# Reshaping a minibinder against bacterial hemoglobin

The starting design was a 75-residue, three-helix minibinder modelled against a bacterial hemoglobin from Rhodobacterales.

Target sequence: MDSSDIALVQASFARIFARKAELTDHFYKHLFARIPEVESLFQGDFIKQKEMFTTMLASTVRSLSNYESFEQLAKILASNHARFHLSEAHMQNAAQSLVAALHEVMEGKLTPEEEAAWTRAIIKLTSMMVTRPAKNAD

Starting binder: DDDEEEDKEVIEFLEYMIKILKKIIKKGLSKKAAAIIIFLFFSQGAVFLGPKKGKLSKKAKSLLKERDDLIDELQ

A model of the two together, with the target as the first chain:
Amino acid sequence: MDSSDIALVQASFARIFARKAELTDHFYKHLFARIPEVESLFQGDFIKQKEMFTTMLASTVRSLSNYESFEQLAKILASNHARFHLSEAHMQNAAQSLVAALHEVMEGKLTPEEEAAWTRAIIKLTSMMVTRPAKNAD
Amino acid sequence: DDDEEEDKEVIEFLEYMIKILKKIIKKGLSKKAAAIIIFLFFSQGAVFLGPKKGKLSKKAKSLLKERDDLIDELQ
Repeated sequence: MDSSDIALVQASFARIFARKAELTDHFYKHLFARIPEVESLFQGDFIKQKEMFTTMLASTVRSLSNYESFEQLAKILASNHARFHLSEAHMQNAAQSLVAALHEVMEGKLTPEEEAAWTRAIIKLTSMMVTRPAKNAD
Repeated sequence: DDDEEEDKEVIEFLEYMIKILKKIIKKGLSKKAAAIIIFLFFSQGAVFLGPKKGKLSKKAKSLLKERDDLIDELQ
């Protein structure tokens, strides 16, 4: 992912964050449809999970400009996930839920370039968290 | 000699994460379900913990160890 994608993500973030409650509701709707057994984990605590999700989203976008390149953020995320040997299929469920939610909530409110930049960013971050590049086995 | 620096937001995040991890273990959820929830929480954790790793209070460090022990139990 290049610096123009980062700039597009940051330039569009305020419009997306203005609709954060709707985005979060759509994200979890897709996630629970894909993995219905986890819904009960959040009974009674779902408001807190939604708050943490929106805080994470805002902090992640700010971190792209404040802490270093997108690649450094992805490296930190990959290090945090390395212990679990997560498959791409597992990670793709969450990423696809977020992409679908973004598309539904922001239809007509982002340029095609902004939509594509967000989709590429979400997919790239997810893929970098799962495995190292092709030079390394597994 | 128990000087605790208050990193309230990090502590609240870790306590919530530990609560959910304990539920995952207790319910015996599928590896797919566990992996997705762990992905979600570790993605959030990169934001809260990555830049602050060397500045964490003794309480936060203890919670991190408990989190890691619970995650090892899931493997």

Every structure and outcome here is a computed prediction, with nothing measured in a lab.

The binder's second helix supplied most of the interface, with F39 nestled among the target's H81, L86, M91, A94 and M129. The first helix lay along target L41, D45 and M52, and the third reached target R83 and F84. This design served as the first lead.

## 1. A33→F and V47→Q

With A33→F and V47→Q, the complex was predicted to form less readily. A33 had rested against target E37, and V47 against target M56 and S59. The mutant could not be placed reliably, so crowding at 33 and unwelcome polarity at 47 remained guesses.

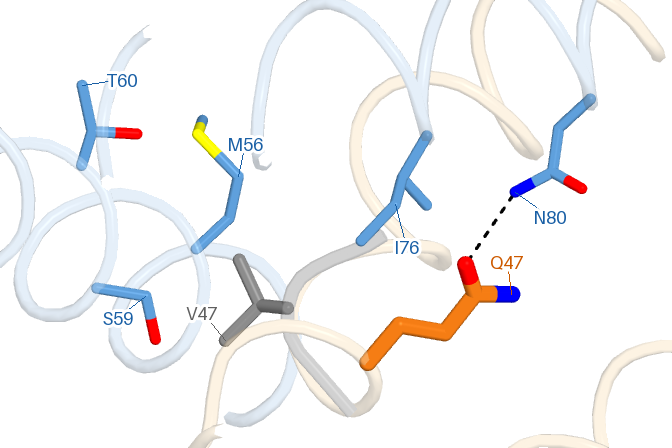
V47→Q near target M56 and S59, with the old side chain gray, the new one orange and target residues blue. Only one of the repeated predictions is pictured each time, with dashes for its possible hydrogen bonds; the text goes by what most predictions agree on, which may be fewer bonds.

## 2. F39→E, F42→H, Q44→A and D68→Q

Carrying F39→E, F42→H, Q44→A and D68→Q, the binder made a weaker predicted interaction than the current lead. No dependable pose emerged. Burying a charge in F39's largely hydrophobic pocket may have hurt, but the mutant also gave up D68's salt bridge to target R83.

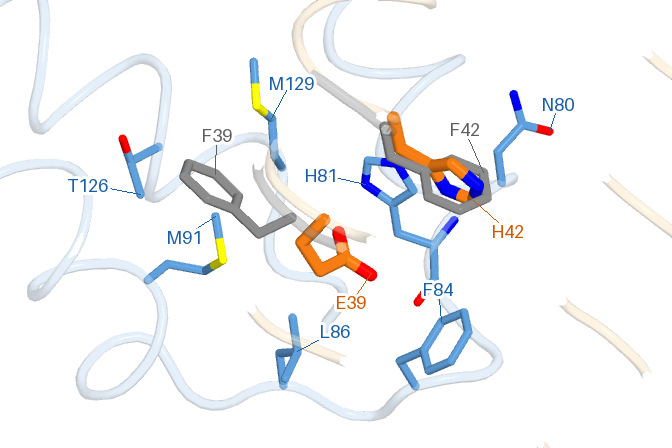
F39→E and F42→H near target H81, F84, L86 and M91.

## 3. F42→N

As a result of F42→N, predicted affinity was essentially unchanged. The phenylalanine had touched target N80, H81 and F84. Asparagine stayed against H81 and F84 and hydrogen-bonded to the N80 backbone, suggesting that the ring was dispensable. The starting design remained the current lead.

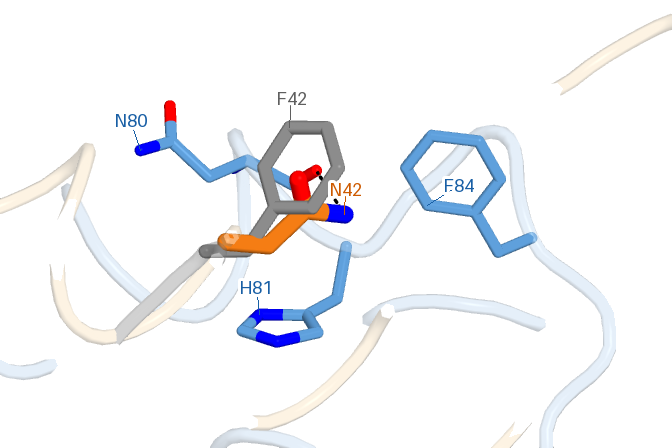
F42→N beside target N80, H81 and F84.

## 4. A33→S and D68→E

After A33→S and D68→E, the complex was expected to form about as readily. Serine added a hydrogen bond to target E37 while binder S30 lost its own, perhaps an even trade. Glutamate preserved the salt bridge to target R83. Neither replacement was kept.

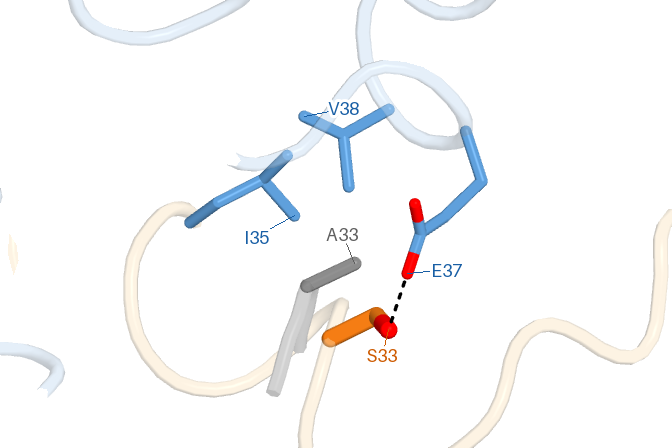
A33→S beside target I35, E37 and V38.

## 5. I38→L and F42→E

The mutant with I38→L and F42→E had a weaker modelled interaction than the current lead. Both original residues had leaned on target F84, and the new arrangement was uncertain. Since asparagine was tolerated at 42, glutamate's charge or the altered branching at 38 seemed likelier causes than the missing ring.

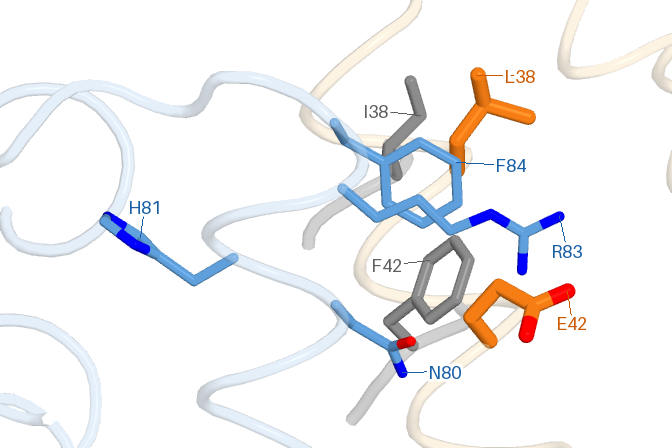
I38→L and F42→E near target N80, H81, R83 and F84.

## 6. S43→Q

S43→Q brought no clear gain or loss in computed affinity. Serine had only grazed the target, whereas glutamine reached its L77 and M129. Binder F39 lost contact with target H81, however, possibly offsetting that packing. The current lead stood.

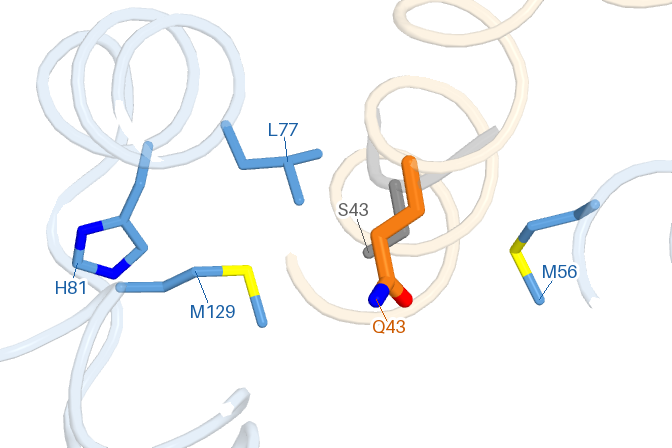
S43→Q among target M56, L77, H81 and M129.

## 7. K23→R and Q44→E

With K23→R and Q44→E, the complex was predicted to form more readily. Arginine preserved lysine's contacts with target L41 and its salt bridge to D45. Glutamate still lay against target M52 and M56, and added packing with F53 and a hydrogen bond to Q49. That pointed to position 44, though neither replacement was tested alone. Both entered the current lead.

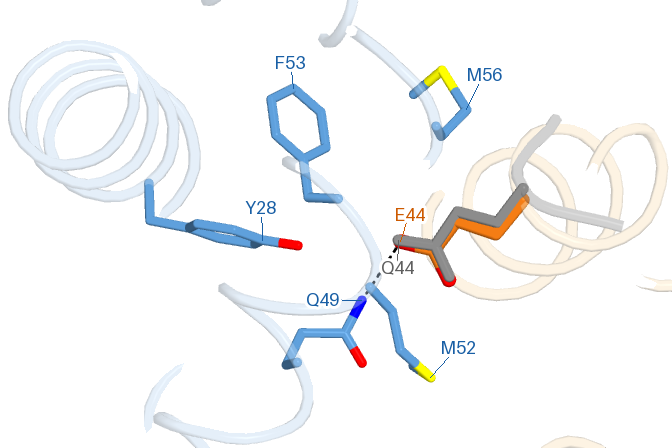
Q44→E among target Q49, M52, F53 and M56.

## 8. I25→K, L29→I, E44→Q and V47→A

Bearing I25→K, L29→I, E44→Q and V47→A, the binder was predicted to bind more weakly than the current lead. Returning to glutamine surrendered the contacts with target Q49 and F53, and alanine scarcely reached target M56 and S59. Either loss could have mattered. Position 29 kept its partners, and 25 had no stable ones before or after.

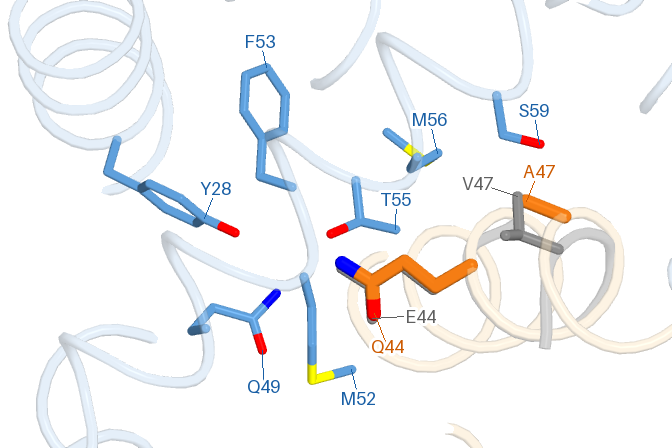
E44→Q and V47→A near target Q49, F53, M56 and S59.

## 9. R23→W and I71→M

As a result of R23→W and I71→M, predicted affinity fell sharply. R23 had engaged target L41 and D45, while I71 had touched target F84. Tryptophan could not supply arginine's salt bridge, a plausible cost, but the pose was too uncertain to interpret.

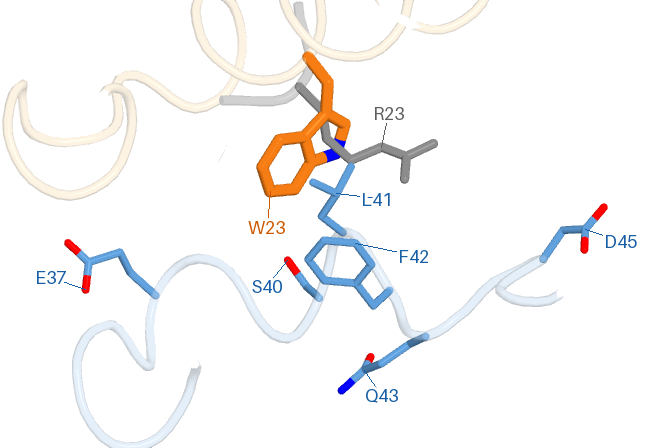
R23→W near target L41, F42 and D45.

## 10. L40→F and V47→Y

After L40→F and V47→Y, the complex was expected to form far less readily. L40 had sat against target F27, and V47 against target M56 and S59. The larger aromatic side chains may have overfilled these sites, although no trustworthy pose was available to confirm it.

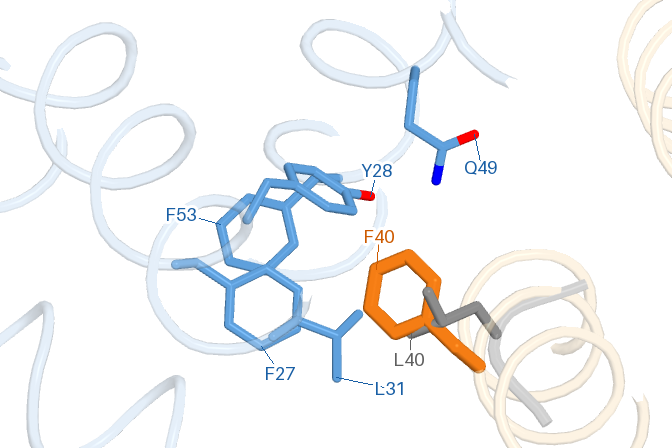
L40→F near target F27, Y28, L31 and F53.

## 11. Y16→H

Carrying Y16→H, the binder made a stronger predicted interaction and became the current lead. Histidine retained tyrosine's packing against target D45, K48, Q49 and M52, and its hydrogen bond to Q49. Nearby, binder E12 gained a salt bridge to target K48, and binder R23 a hydrogen bond to the target's F42 backbone. The smaller ring may have let the first helix settle more snugly.

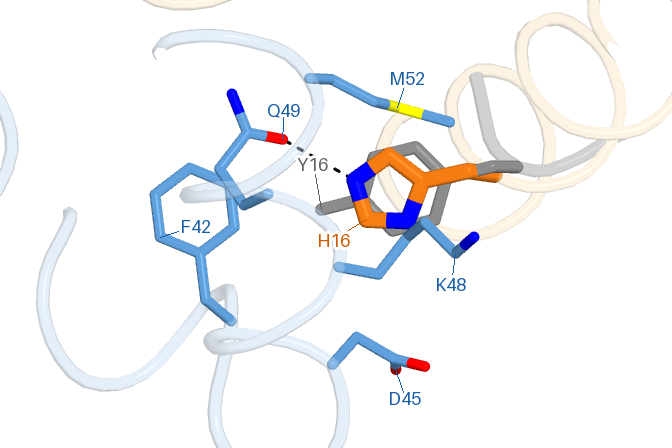
Y16→H among target D45, K48, Q49 and M52.

## 12. F13→I and F41→N

F13→I and F41→N together cost a great deal of computed affinity. Position 13 still touched target M52, and asparagine at 41 now did too. Elsewhere, the binder lost backbone hydrogen bonds to target E37 and H81 but gained some packing. These contacts did not readily explain so large a drop.

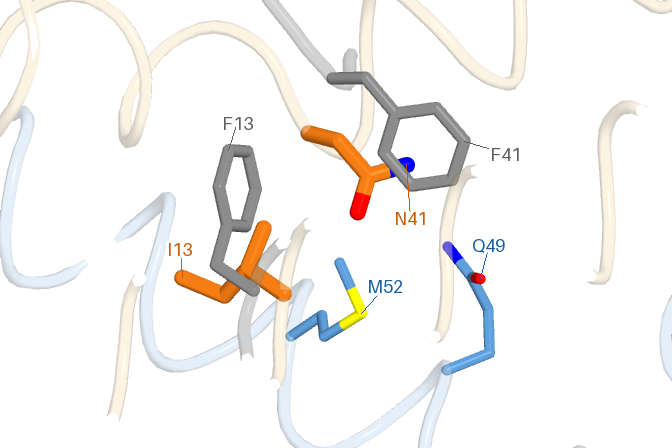
F13→I and F41→N near target Q49 and M52, with the old binder overlaid on the new pose.

## 13. I36→E, L40→I, F48→Y and D72→K

With I36→E, L40→I, F48→Y and D72→K, the complex was predicted to form more readily. Glutamate at 36 made a salt bridge to target R34 and a hydrogen bond to N93, neither possible for the old nonpolar side chain. Isoleucine at 40 kept target F27 and added F53. Position 48 kept its partners and 72 made no lasting contact, so 36 and 40 seemed the likelier contributors. All four joined the current lead.

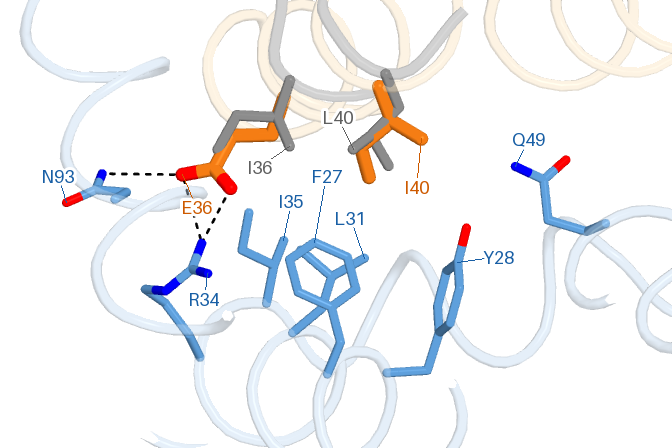
I36→E and L40→I near target F27, R34, I35 and N93.

## 14. F39→L and E44→S

The mutant with F39→L and E44→S had a far weaker modelled interaction than the current lead. Leucine kept target L86 and M91 but traded A94 and M129 for H81 and H90. Serine hardly reached target Q49, M52, F53 or M56, losing glutamate's hydrogen bonds. Shortening both side chains probably left the interface underfilled.

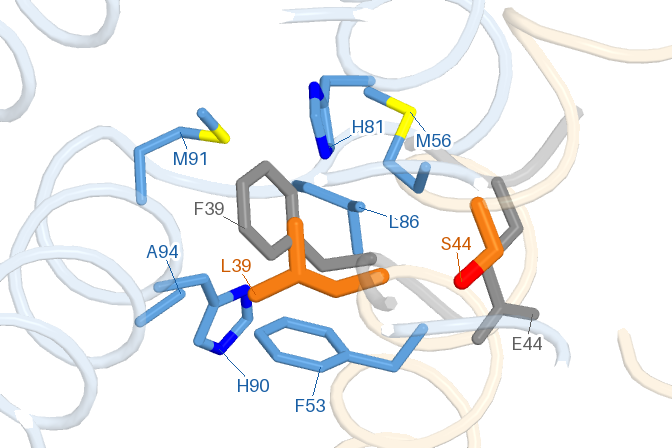
F39→L and E44→S near target F53, M56, L86 and M91.

## 15. F42→A and S43→W

As a result of F42→A and S43→W, predicted affinity rose. Where serine had made only glancing contact, tryptophan packed against target M56, T60, L77, L98, T126 and M129 and hydrogen-bonded to T60. Alanine kept target F84 but let go of N80. Filling a mostly hydrophobic pocket plausibly drove the gain, though alanine may have helped make room. Both were carried forward.

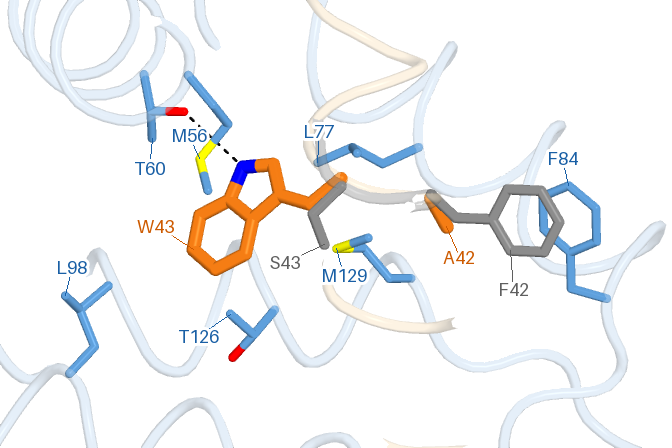
F42→A and S43→W among target M56, T60, L77, F84 and M129.

## 16. F39→Q and Y48→R

After F39→Q and Y48→R, the complex was expected to form about as readily. Glutamine kept target L86 and M91, and its hydrogen bonds to H81 and the M91 backbone perhaps compensated for lost aromatic packing. Arginine left target T55 but hydrogen-bonded to the M52 backbone. Neither was adopted.

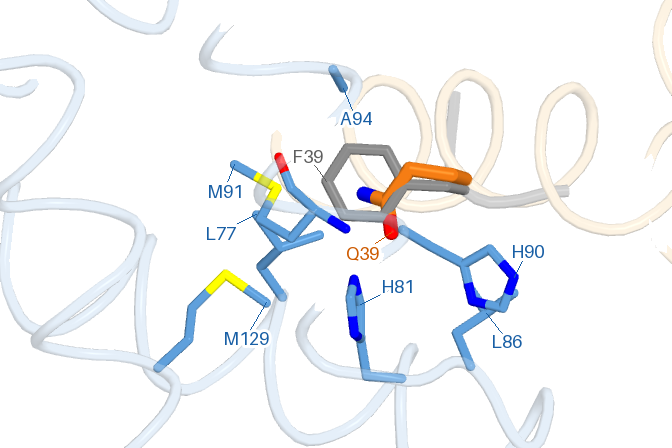
F39→Q among target H81, L86, H90 and M91.

## What the predictions favor

The best design was mutant 15, predicted to bind far better than the start. It carried Y16→H, K23→R, I36→E, L40→I, F42→A, S43→W, Q44→E, F48→Y and D72→K.

Final binder: DDDEEEDKEVIEFLEHMIKILKRIIKKGLSKKAAAEIIFIFAWEGAVYLGPKKGKLSKKAKSLLKERDDLIKELQ

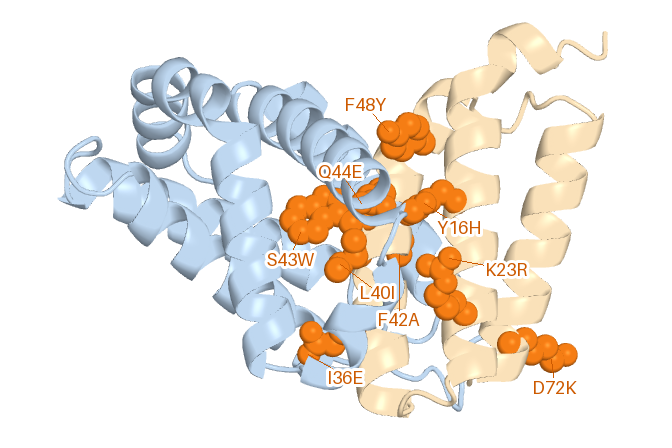
The final complex, with the target pale blue, the binder pale orange and side chains that differ from the start as orange spheres.

The predictions favor a second helix that fills the target's hydrophobic pockets: tryptophan at 43, a branched aliphatic residue at 40, valine at 47, and phenylalanine or a hydrogen-bonding glutamine at 39. Position 42 can be small. Around that core, they favor glutamate at 36 facing target R34 and N93, and at 44 beside target F53. On the first helix, they prefer histidine to tyrosine at 16, the only gain traced to a single replacement, and support a positive charge at 23 facing target D45.

The warnings are less certain, because every setback involved several replacements. The predictions argue against negative charge at 39 or 42, truncating 44, bulky aromatics at 23, 40 or 47, a smaller or polar residue at 47, and removing the rings at 13 and 41 together.